The target, a coil containing protein from unclassified Caudoviricetes, has this sequence: MATNTDTVFVTWVYANRTFDAMTENGCINFSTSIEELNSSLRAKGYERAGALEWRLKDEQNKTNRI

The starting binder is an antibody Fv: VH: EVQLVQSGAEVKKPGASVKVSCKASGYTFTNYEIHWVRQAPGQGLEWIGGIDPKNGEAFYRRKFQGRVTMTADTSTSTVYMELSSLRSEDTAVYYCARLVKYSNRFDYWGQGTLVTVSS VL: DVQVTQSPSSLSASVGDRVTITCRSSESIEVDEDDYLLSWYLHKPGKAPQLLIYEASKRASGVPDRFSGSGSGTDFTLTISSLQPEDFATYYCQQGLYEPLTFGQGTKVEIK

Co-folded model of the target and the binder:
């Protein structure tokens, strides 16, 4: 099964008054505080790639080069 | 090369509706949201709402909820904004603008459509 | 709603002057360390608005380098280092973190 959770986009969801962290496969976390959401993304191994864009750090990708 | 071309000026009576079009060219239409912003005479810019043409999902500023409808036609790369129950305070220049998602800036704008509401 | 408030409402300046316009957000629009969703636009009567600055300090493509943006927290500044005749316009800030997206009231810059 191929899943794409490597990239997370953060958006404000007015109806819920939350910032949602969205992947291609759906929301992986949310918070009313962008600071809390960012901390949770870092704890899950993501780093910022743009203003509201996070990318999974790929430690395995660095070591699998042939 | 990115262009947003809007329909021409409209004159309406109070209580009528207006439908403004915004035709996009020079980019992949479904990759960007199109938002609407208006400017009444002597006033600043006011965000109305926007639409994601990929899925047709529209979202509106609360004050316009119930009076505004936005639609997208992917076959013609055109977005429409319809504003109903017009009042004199709806007299404004209406702009469509392309949103760059996730930095949430408007990088290209249409030329504007003057809508005048008078009895 | 998150409000952005500009100062001054208008100013008059001569060609070559340094011009500074400020924008204050009613809420922090910080996305993460040193990244803020604030944009600046130039608007001339009868023309479409033009993006100048995004993410507080990033210059849009084709925008002359006399335009710069700065700020942090809730306080942001657009600077025109040497005013040119074509810079006569109204300038707007806009926050992009929260819906509704909101614009400042505008700052009219008149060339003497």
């Amino acid at each position: 099964m191929a899943t794409n959770t490597d990239t997370v986009f953060v958006t404000w969801v007015y109806a819920n008054r939350t910032f949602d962290a969205m992947t291609e496969n759906g929301c992986i976390n949310f918070s009313t505080s962008i600071e809390e959401l960012n901390s949770s993304l870092r704890a899950k191994g993501y780093e910022r790639a743009g203003a509201l864009e996070w990318r999974l750090k790929d430690e395995q990708n660095k070591t699998n080069r042939i | 090369e990115v262009q947003l071309v809007q329909s021409g000026a409209e004159v309406k009576k109070p209580g009528a509706s207006v439908k403004v079009s915004c035709k996009a060219s020079g980019y992949t239409f479904t990759n960007y949201e199109i938002h609407w912003v208006r400017q009444a005479p002597g006033q600043g810019l006011e965000w109305i709402g926007g639409i994601d043409p990929k899925n047709g999902e529209a979202f509106y500023r609360r004050k316009f909820q119930g009076r505004v409808t936005m639609t997208a036609d992917t076959s013609t790369s055109t977005v429409y904004m319809e504003l109903s129950s017009l009042r004199s305070e709806d007299t404004a220049v209406y702009y469509c603008a392309r949103l760059v998602k996730y930095s949430n800036r408007f990088d290209y704008w249409g030329q504007g459509t003057l809508v005048t509401v008078s009895s | 709603d998150v409000q952005v408030t500009q100062s001054p409402s208008s100013l008059s300046a001569s060609v070559g002057d340094r011009v500074t316009i400020t924008c204050r957000s009613s809420e922090s629009i910080e996305v993460d360390e040193d990244d803020y969703l604030l944009s600046w636009y130039l608007h001339k009567p009868g023309k479409a608005p033009q993006l100048l600055i995004y993410e507080a300090s990033k210059r849009a493509s084709g925008v002359p380098d006399r335009f710069s943006g700065s700020g942090s927290g809730t306080d942001f500044t657009l600077t025109i280092s040497s005013l040119q005749p074509e810079d006569f316009a109204t300038y707007y800030c806009q926050q992009g973190l929260y819906e509704p997206l909101t614009f400042g009231q505008g700052t009219k810059v008149e060339i003497k």

The site includes target strand residues Phe9, Trp12, Phe19 and Arg48, loop residues Ala51 and Leu52, and helix residues Tyr14, Asn38 and Arg42. Numbering is sequential along each chain, and each variant is compared with the baseline, the best design so far. All structures and effects come from a structure prediction model, so real binding may differ.

In CDR-L1, VL Val31 rests against target Ala51 and Leu52, and its backbone hydrogen-bonds to Asn38. What does V31L do?

Predicted binding is much weaker. The variant cannot be placed reliably on the target, perhaps because the longer leucine does not fit the space valine occupies.

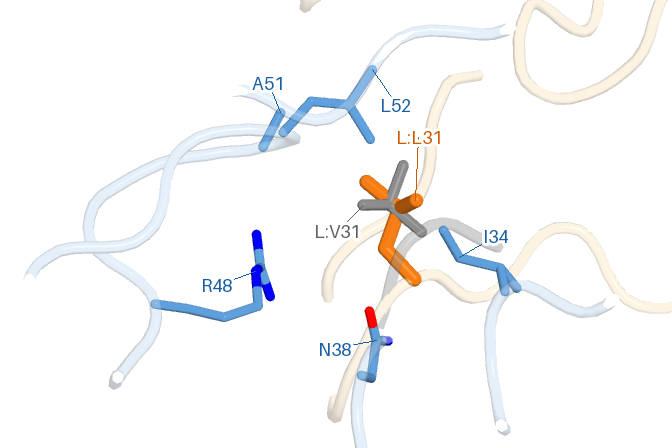
VL V31L, with the old side chain in gray, the new one in orange, and target Ile34, Asn38, Arg48, Ala51 and Leu52 in blue. The close-ups each come from a single predicted structure, whose polar contacts are dashed; the text goes by what most predictions agree on, which may be fewer bonds.

VH Glu57, in CDR-H2, has no lasting contact with the target. How does E57D fare?

Predicted affinity is about the same. Aspartate finds no regular partner either, which probably explains why shortening this acid matters little.

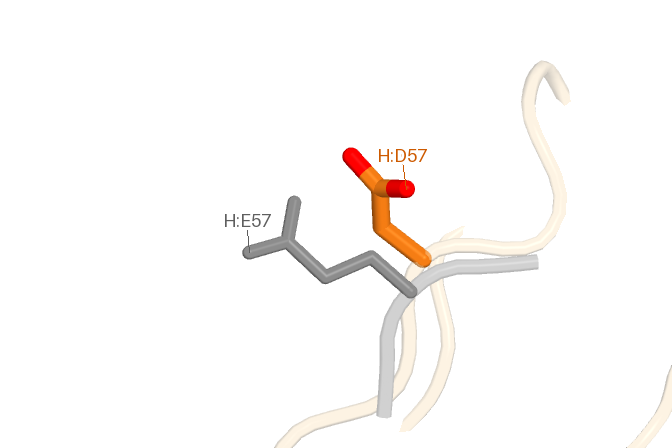
VH E57D, with no target residue near enough to draw.

VL Tyr98, in CDR-L3, lies against target Trp12 and Phe19. What follows from Y98R?

By the score, the variant is level with the baseline. Arginine touches both rings, suggesting that its long chain and flat, charged tip can stand in for tyrosine.

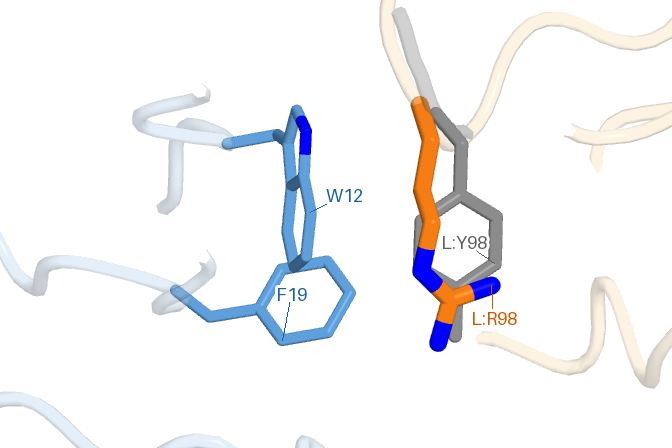
VL Y98R beside target Trp12 and Phe19.

What if VL Y98Q replaces that tyrosine with a neutral amide beside the same rings?

Again, predicted binding hardly changes. Glutamine keeps both contacts, so an aromatic side chain appears unnecessary here.

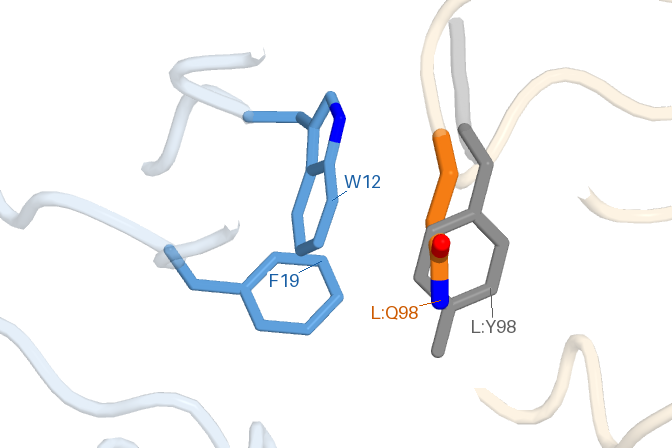
VL Y98Q beside target Trp12 and Phe19.

And how does VL Y98D do, with an acid where tyrosine meets target Trp12 and Phe19?

Predicted affinity is far lower, and no dependable bound arrangement emerges. Aspartate may be too short to cover the rings, and its negative charge may suit their electron-rich faces poorly.

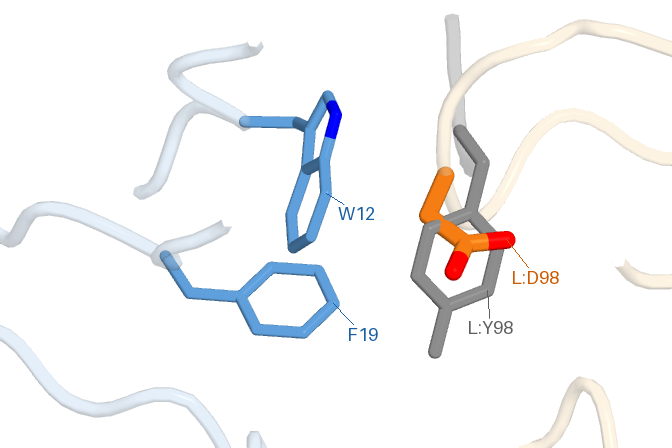
VL Y98D beside target Trp12 and Phe19.

VL Asp35, in CDR-L1, forms a salt bridge with target Arg48 and sits against both Arg48 and Ala51. What is the effect of D35Y?

Predicted binding stays about as strong. Tyrosine loses the salt bridge but touches target Arg48, Gly50 and Ala51. Elsewhere, VH Arg62 settles against target Tyr14, VH Lys101 meets target Phe9, and VH Tyr102 shifts its packing from target Leu52 to Glu53. The added packing may offset the lost charge pair.

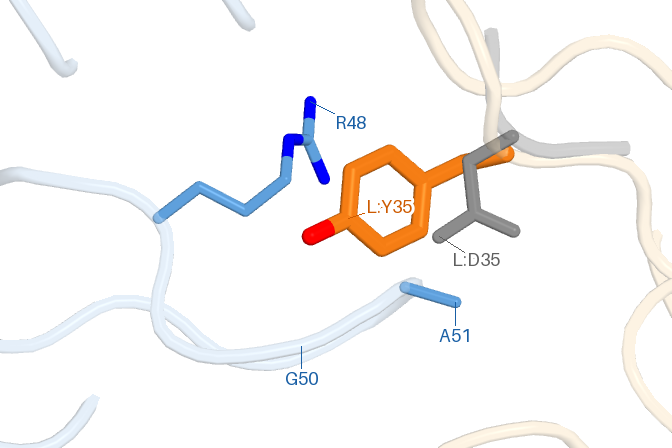
VL D35Y with target Arg48, Gly50 and Ala51.

VL Glu30, in CDR-L1, only grazes target Ile34. How does E30V compare?

The score puts it on a par with the baseline. Valine also just brushes Ile34, probably too lightly for its hydrophobic surface to count.

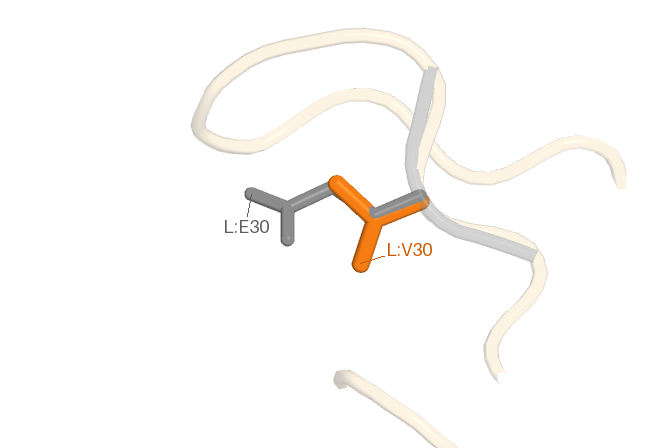
VL E30V, with no target residue near enough to draw.

What happens when VL D35Q puts an amide in place of the aspartate that pairs with target Arg48 and touches Ala51?

Predicted binding is weaker, and the variant's position on the target is uncertain. Glutamine plausibly gives up the charge attraction without offering the packing surface of tyrosine.

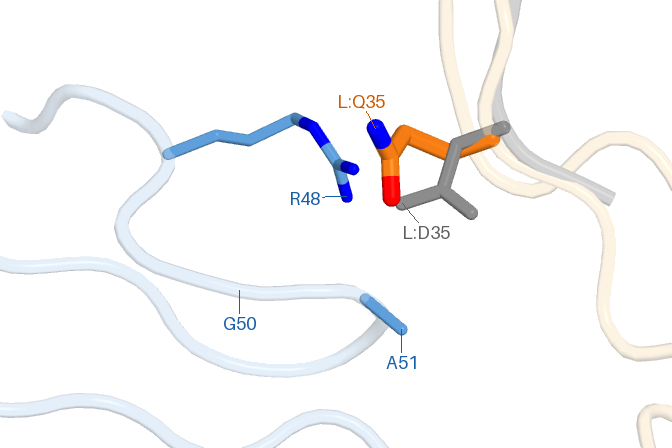
VL D35Q with target Arg48, Gly50 and Ala51.

VL Asp32, in CDR-L1, makes salt bridges with target Arg42 and Arg48 and also leans on Arg48. What comes of D32L?

The variant is far inferior by the score and has no trustworthy docked structure. Leucine cannot pair with the arginines, so the likely cost is leaving their positive charge unbalanced.

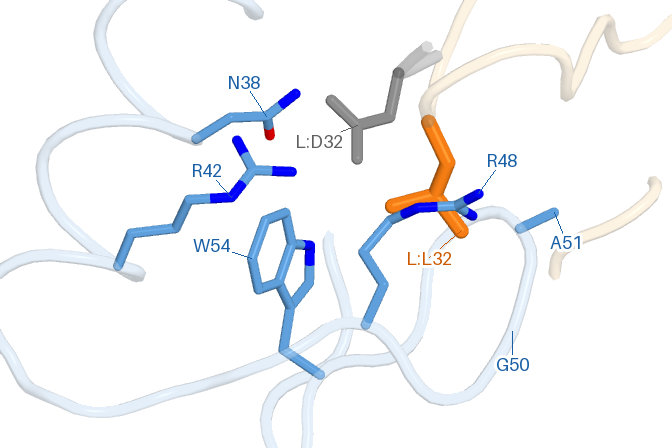
VL D32L, overlaid on the baseline pose, with target Asn38, Arg42, Arg48, Gly50, Ala51 and Trp54.

VH Tyr102, in CDR-H3, contacts target Phe9 and Leu52 and shares a backbone hydrogen bond with Leu52. What does Y102W bring?

Predicted affinity is essentially unchanged, so the starting design remains the baseline. Tryptophan lies against target Phe9 and Glu53, with backbone bonds to Ala51 and Leu52. VH Lys101 also reaches target Phe9, and VH Asn104 reaches target Leu52. The contacts do not explain why these additions yield no gain.

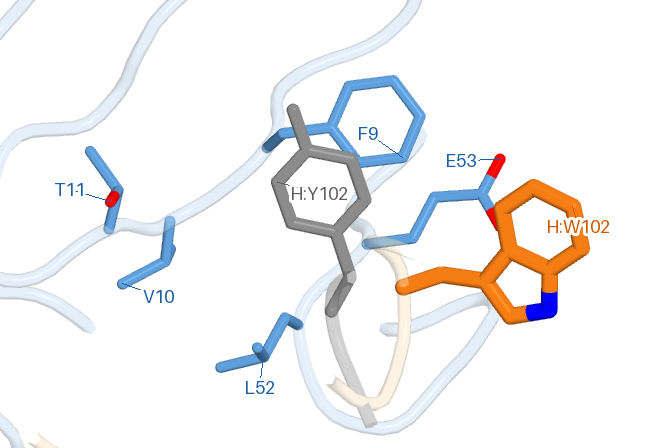
VH Y102W with target Phe9, Val10, Thr11, Leu52 and Glu53.

How does VL D35I fare, exchanging the aspartate at target Arg48 and Ala51 for a branched hydrocarbon?

Predicted binding is much stronger, and this variant becomes the baseline. Isoleucine keeps both packing contacts without the salt bridge. VH Lys101 gains target Phe9, while VH Tyr102 moves its packing from target Leu52 to Glu53. Those shifts also accompany D35Y, so the likelier cause is local: compact, nonpolar isoleucine may fit Ala51 and the hydrocarbon stem of Arg48 better than bulky tyrosine or polar aspartate and glutamine.

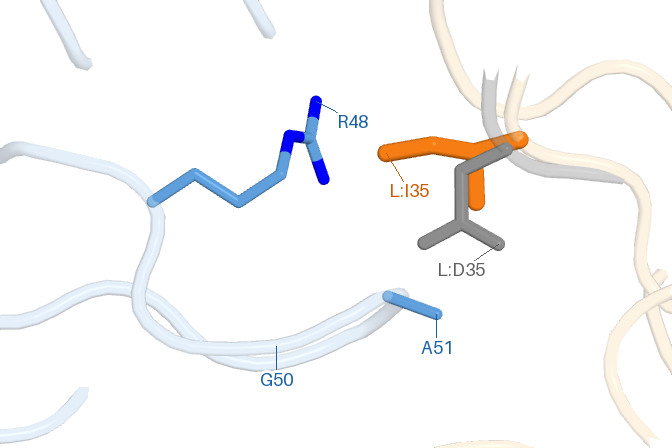
VL D35I with target Arg48, Gly50 and Ala51.

With VL Ile35 carried forward, what does VL D32E do by lengthening the acid that bridges target Arg42 and Arg48?

Predicted affinity holds steady, and the baseline keeps aspartate. Glutamate preserves both salt bridges and the packing against Arg48, suggesting some freedom in length when the charge is retained.

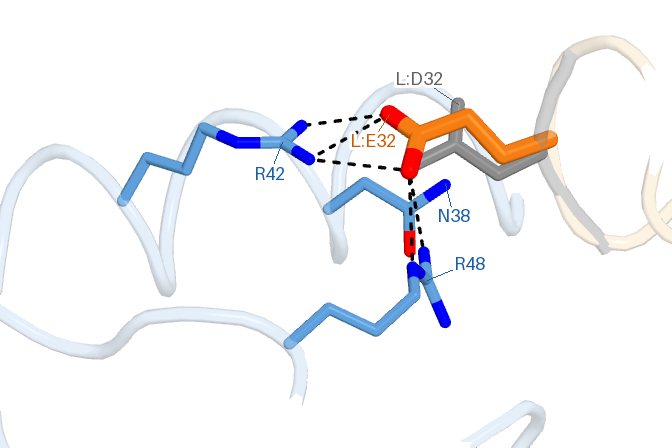
VL D32E with target Asn38, Arg42 and Arg48.

What if VL D32S instead offers those two arginines a small hydroxyl side chain in place of the acid?

Predicted affinity is much lower. Serine hydrogen-bonds to target Arg48, but both salt bridges disappear. Together with the leucine and glutamate variants, this points to a need for negative charge.

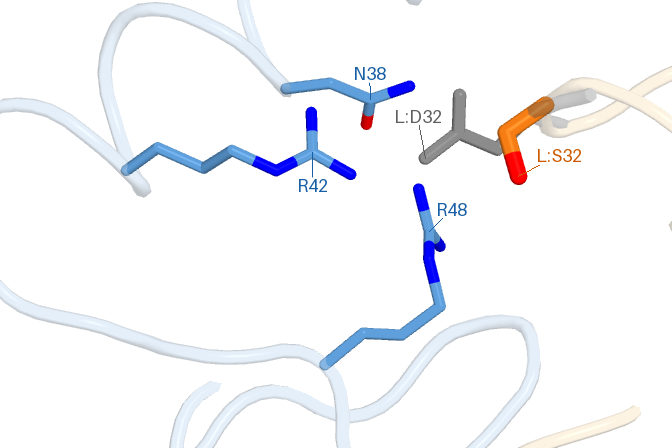
VL D32S with target Asn38, Arg42 and Arg48.

VL Leu97, in CDR-L3, presses against target Phe19. How does L97V turn out?

By the score it is greatly inferior. Valine still touches Phe19, while target Ala51 loses contact with VL Glu55 and gains it with VL Val31. The shorter side chain may fill the space less well, though these modest changes do not account for so large a drop.

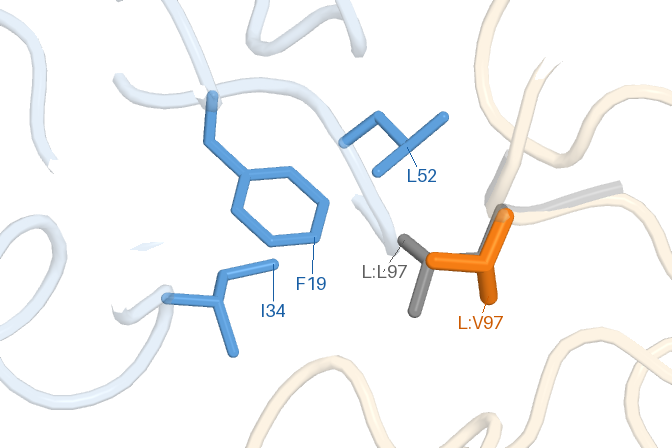
VL L97V with target Phe19, Ile34 and Leu52.

What results from VL E30S, which replaces the glutamate skimming target Ile34?

Predicted binding is much the same, and the replacement is not kept. Serine is just as marginal to Ile34, although VH Tyr102 adds a backbone hydrogen bond with target Ala51. As with valine, the side chain seems too peripheral to matter.

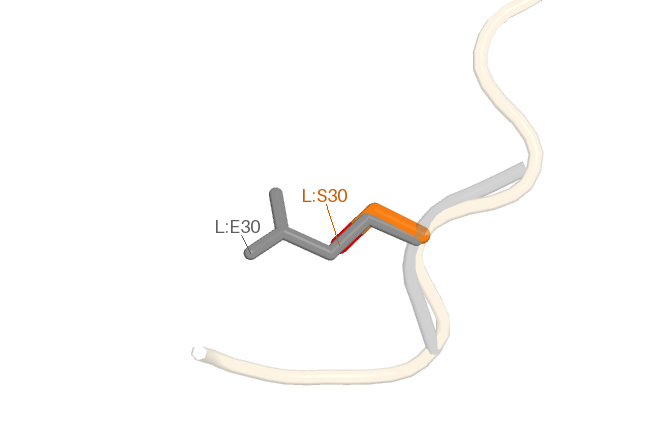
VL E30S, with no target residue near enough to draw.

In the baseline, VH Lys101 of CDR-H3 lies against target Phe9. What does the charge reversal K101D do?

It makes predicted binding weaker. Aspartate still touches Phe9, but VH Tyr102 loses its contact with target Glu53. The new acid may repel Glu53 or suit the phenyl ring less well than lysine.

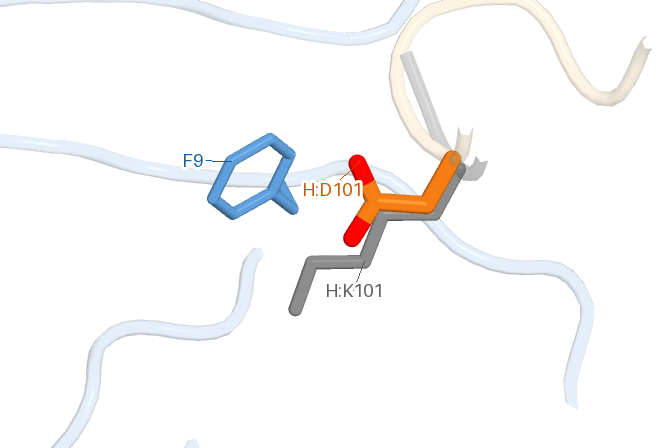
VH K101D beside target Phe9.

VH Tyr102 now touches target Phe9 and Glu53, with its backbone bonded to Leu52. What does Y102W do alongside VL Ile35?

Predicted affinity is higher, and the replacement is kept. Tryptophan contacts target Phe9 and Arg65, makes backbone bonds with Ala51 and Leu52, and hydrogen-bonds to the backbone of Ile66. VH Arg105 also bonds to that backbone, and VL Tyr54 rests against target Ile66. Engaging the target's C-terminal end probably supplies the gain. Since the same replacement is neutral with VL Asp35, its benefit appears to depend on Ile35.

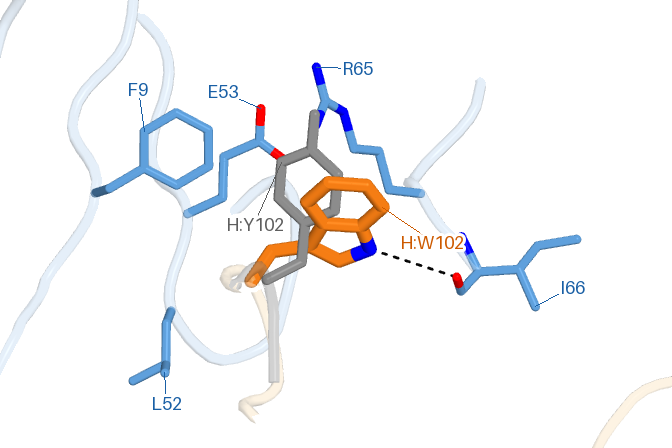
VH Y102W with target Phe9, Leu52, Glu53, Arg65 and Ile66.

The best design overall carries VL D35I and VH Y102W, and its predicted binding is far stronger than that of the start: VH: EVQLVQSGAEVKKPGASVKVSCKASGYTFTNYEIHWVRQAPGQGLEWIGGIDPKNGEAFYRRKFQGRVTMTADTSTSTVYMELSSLRSEDTAVYYCARLVKWSNRFDYWGQGTLVTVSS VL: DVQVTQSPSSLSASVGDRVTITCRSSESIEVDEDIYLLSWYLHKPGKAPQLLIYEASKRASGVPDRFSGSGSGTDFTLTISSLQPEDFATYYCQQGLYEPLTFGQGTKVEIK

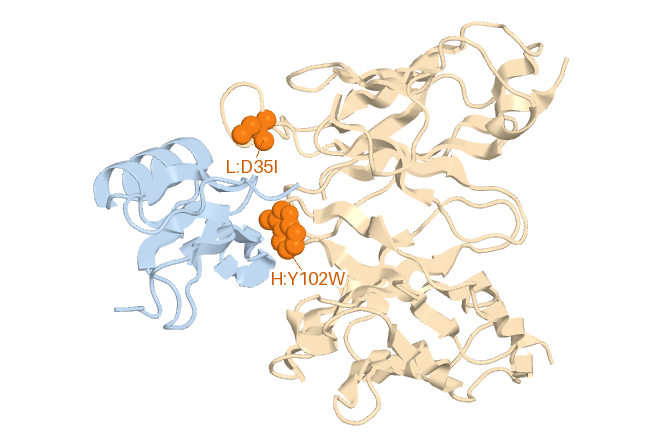
The whole final complex, with the target in pale blue, the binder in pale orange, and VL Ile35 and VH Trp102 as orange spheres.

For this target, the predictions favor an acid, aspartate or glutamate, at VL 32 to pair with target Arg42 and Arg48, and nonpolar isoleucine at VL 35 against target Arg48 and Ala51. With that isoleucine present, they prefer tryptophan at VH 102, which covers target Phe9, bonds to the loop backbone and reaches the C-terminal end. They also favor keeping valine at VL 31, leucine at VL 97 against target Phe19, and lysine at VH 101 against target Phe9. VL 98 can meet target Trp12 and Phe19 with tyrosine, arginine or glutamine, while VL 30 and VH 57 are indifferent to the replacements tried.

The predictions argue against removing the charge at VL 32, placing aspartate beside the target's aromatic rings at VL 98 or VH 101, and using glutamine at VL 35. Even swapping valine and leucine at VL 31 or VL 97 carries a large predicted cost, so shape appears to matter there as well as hydrophobicity.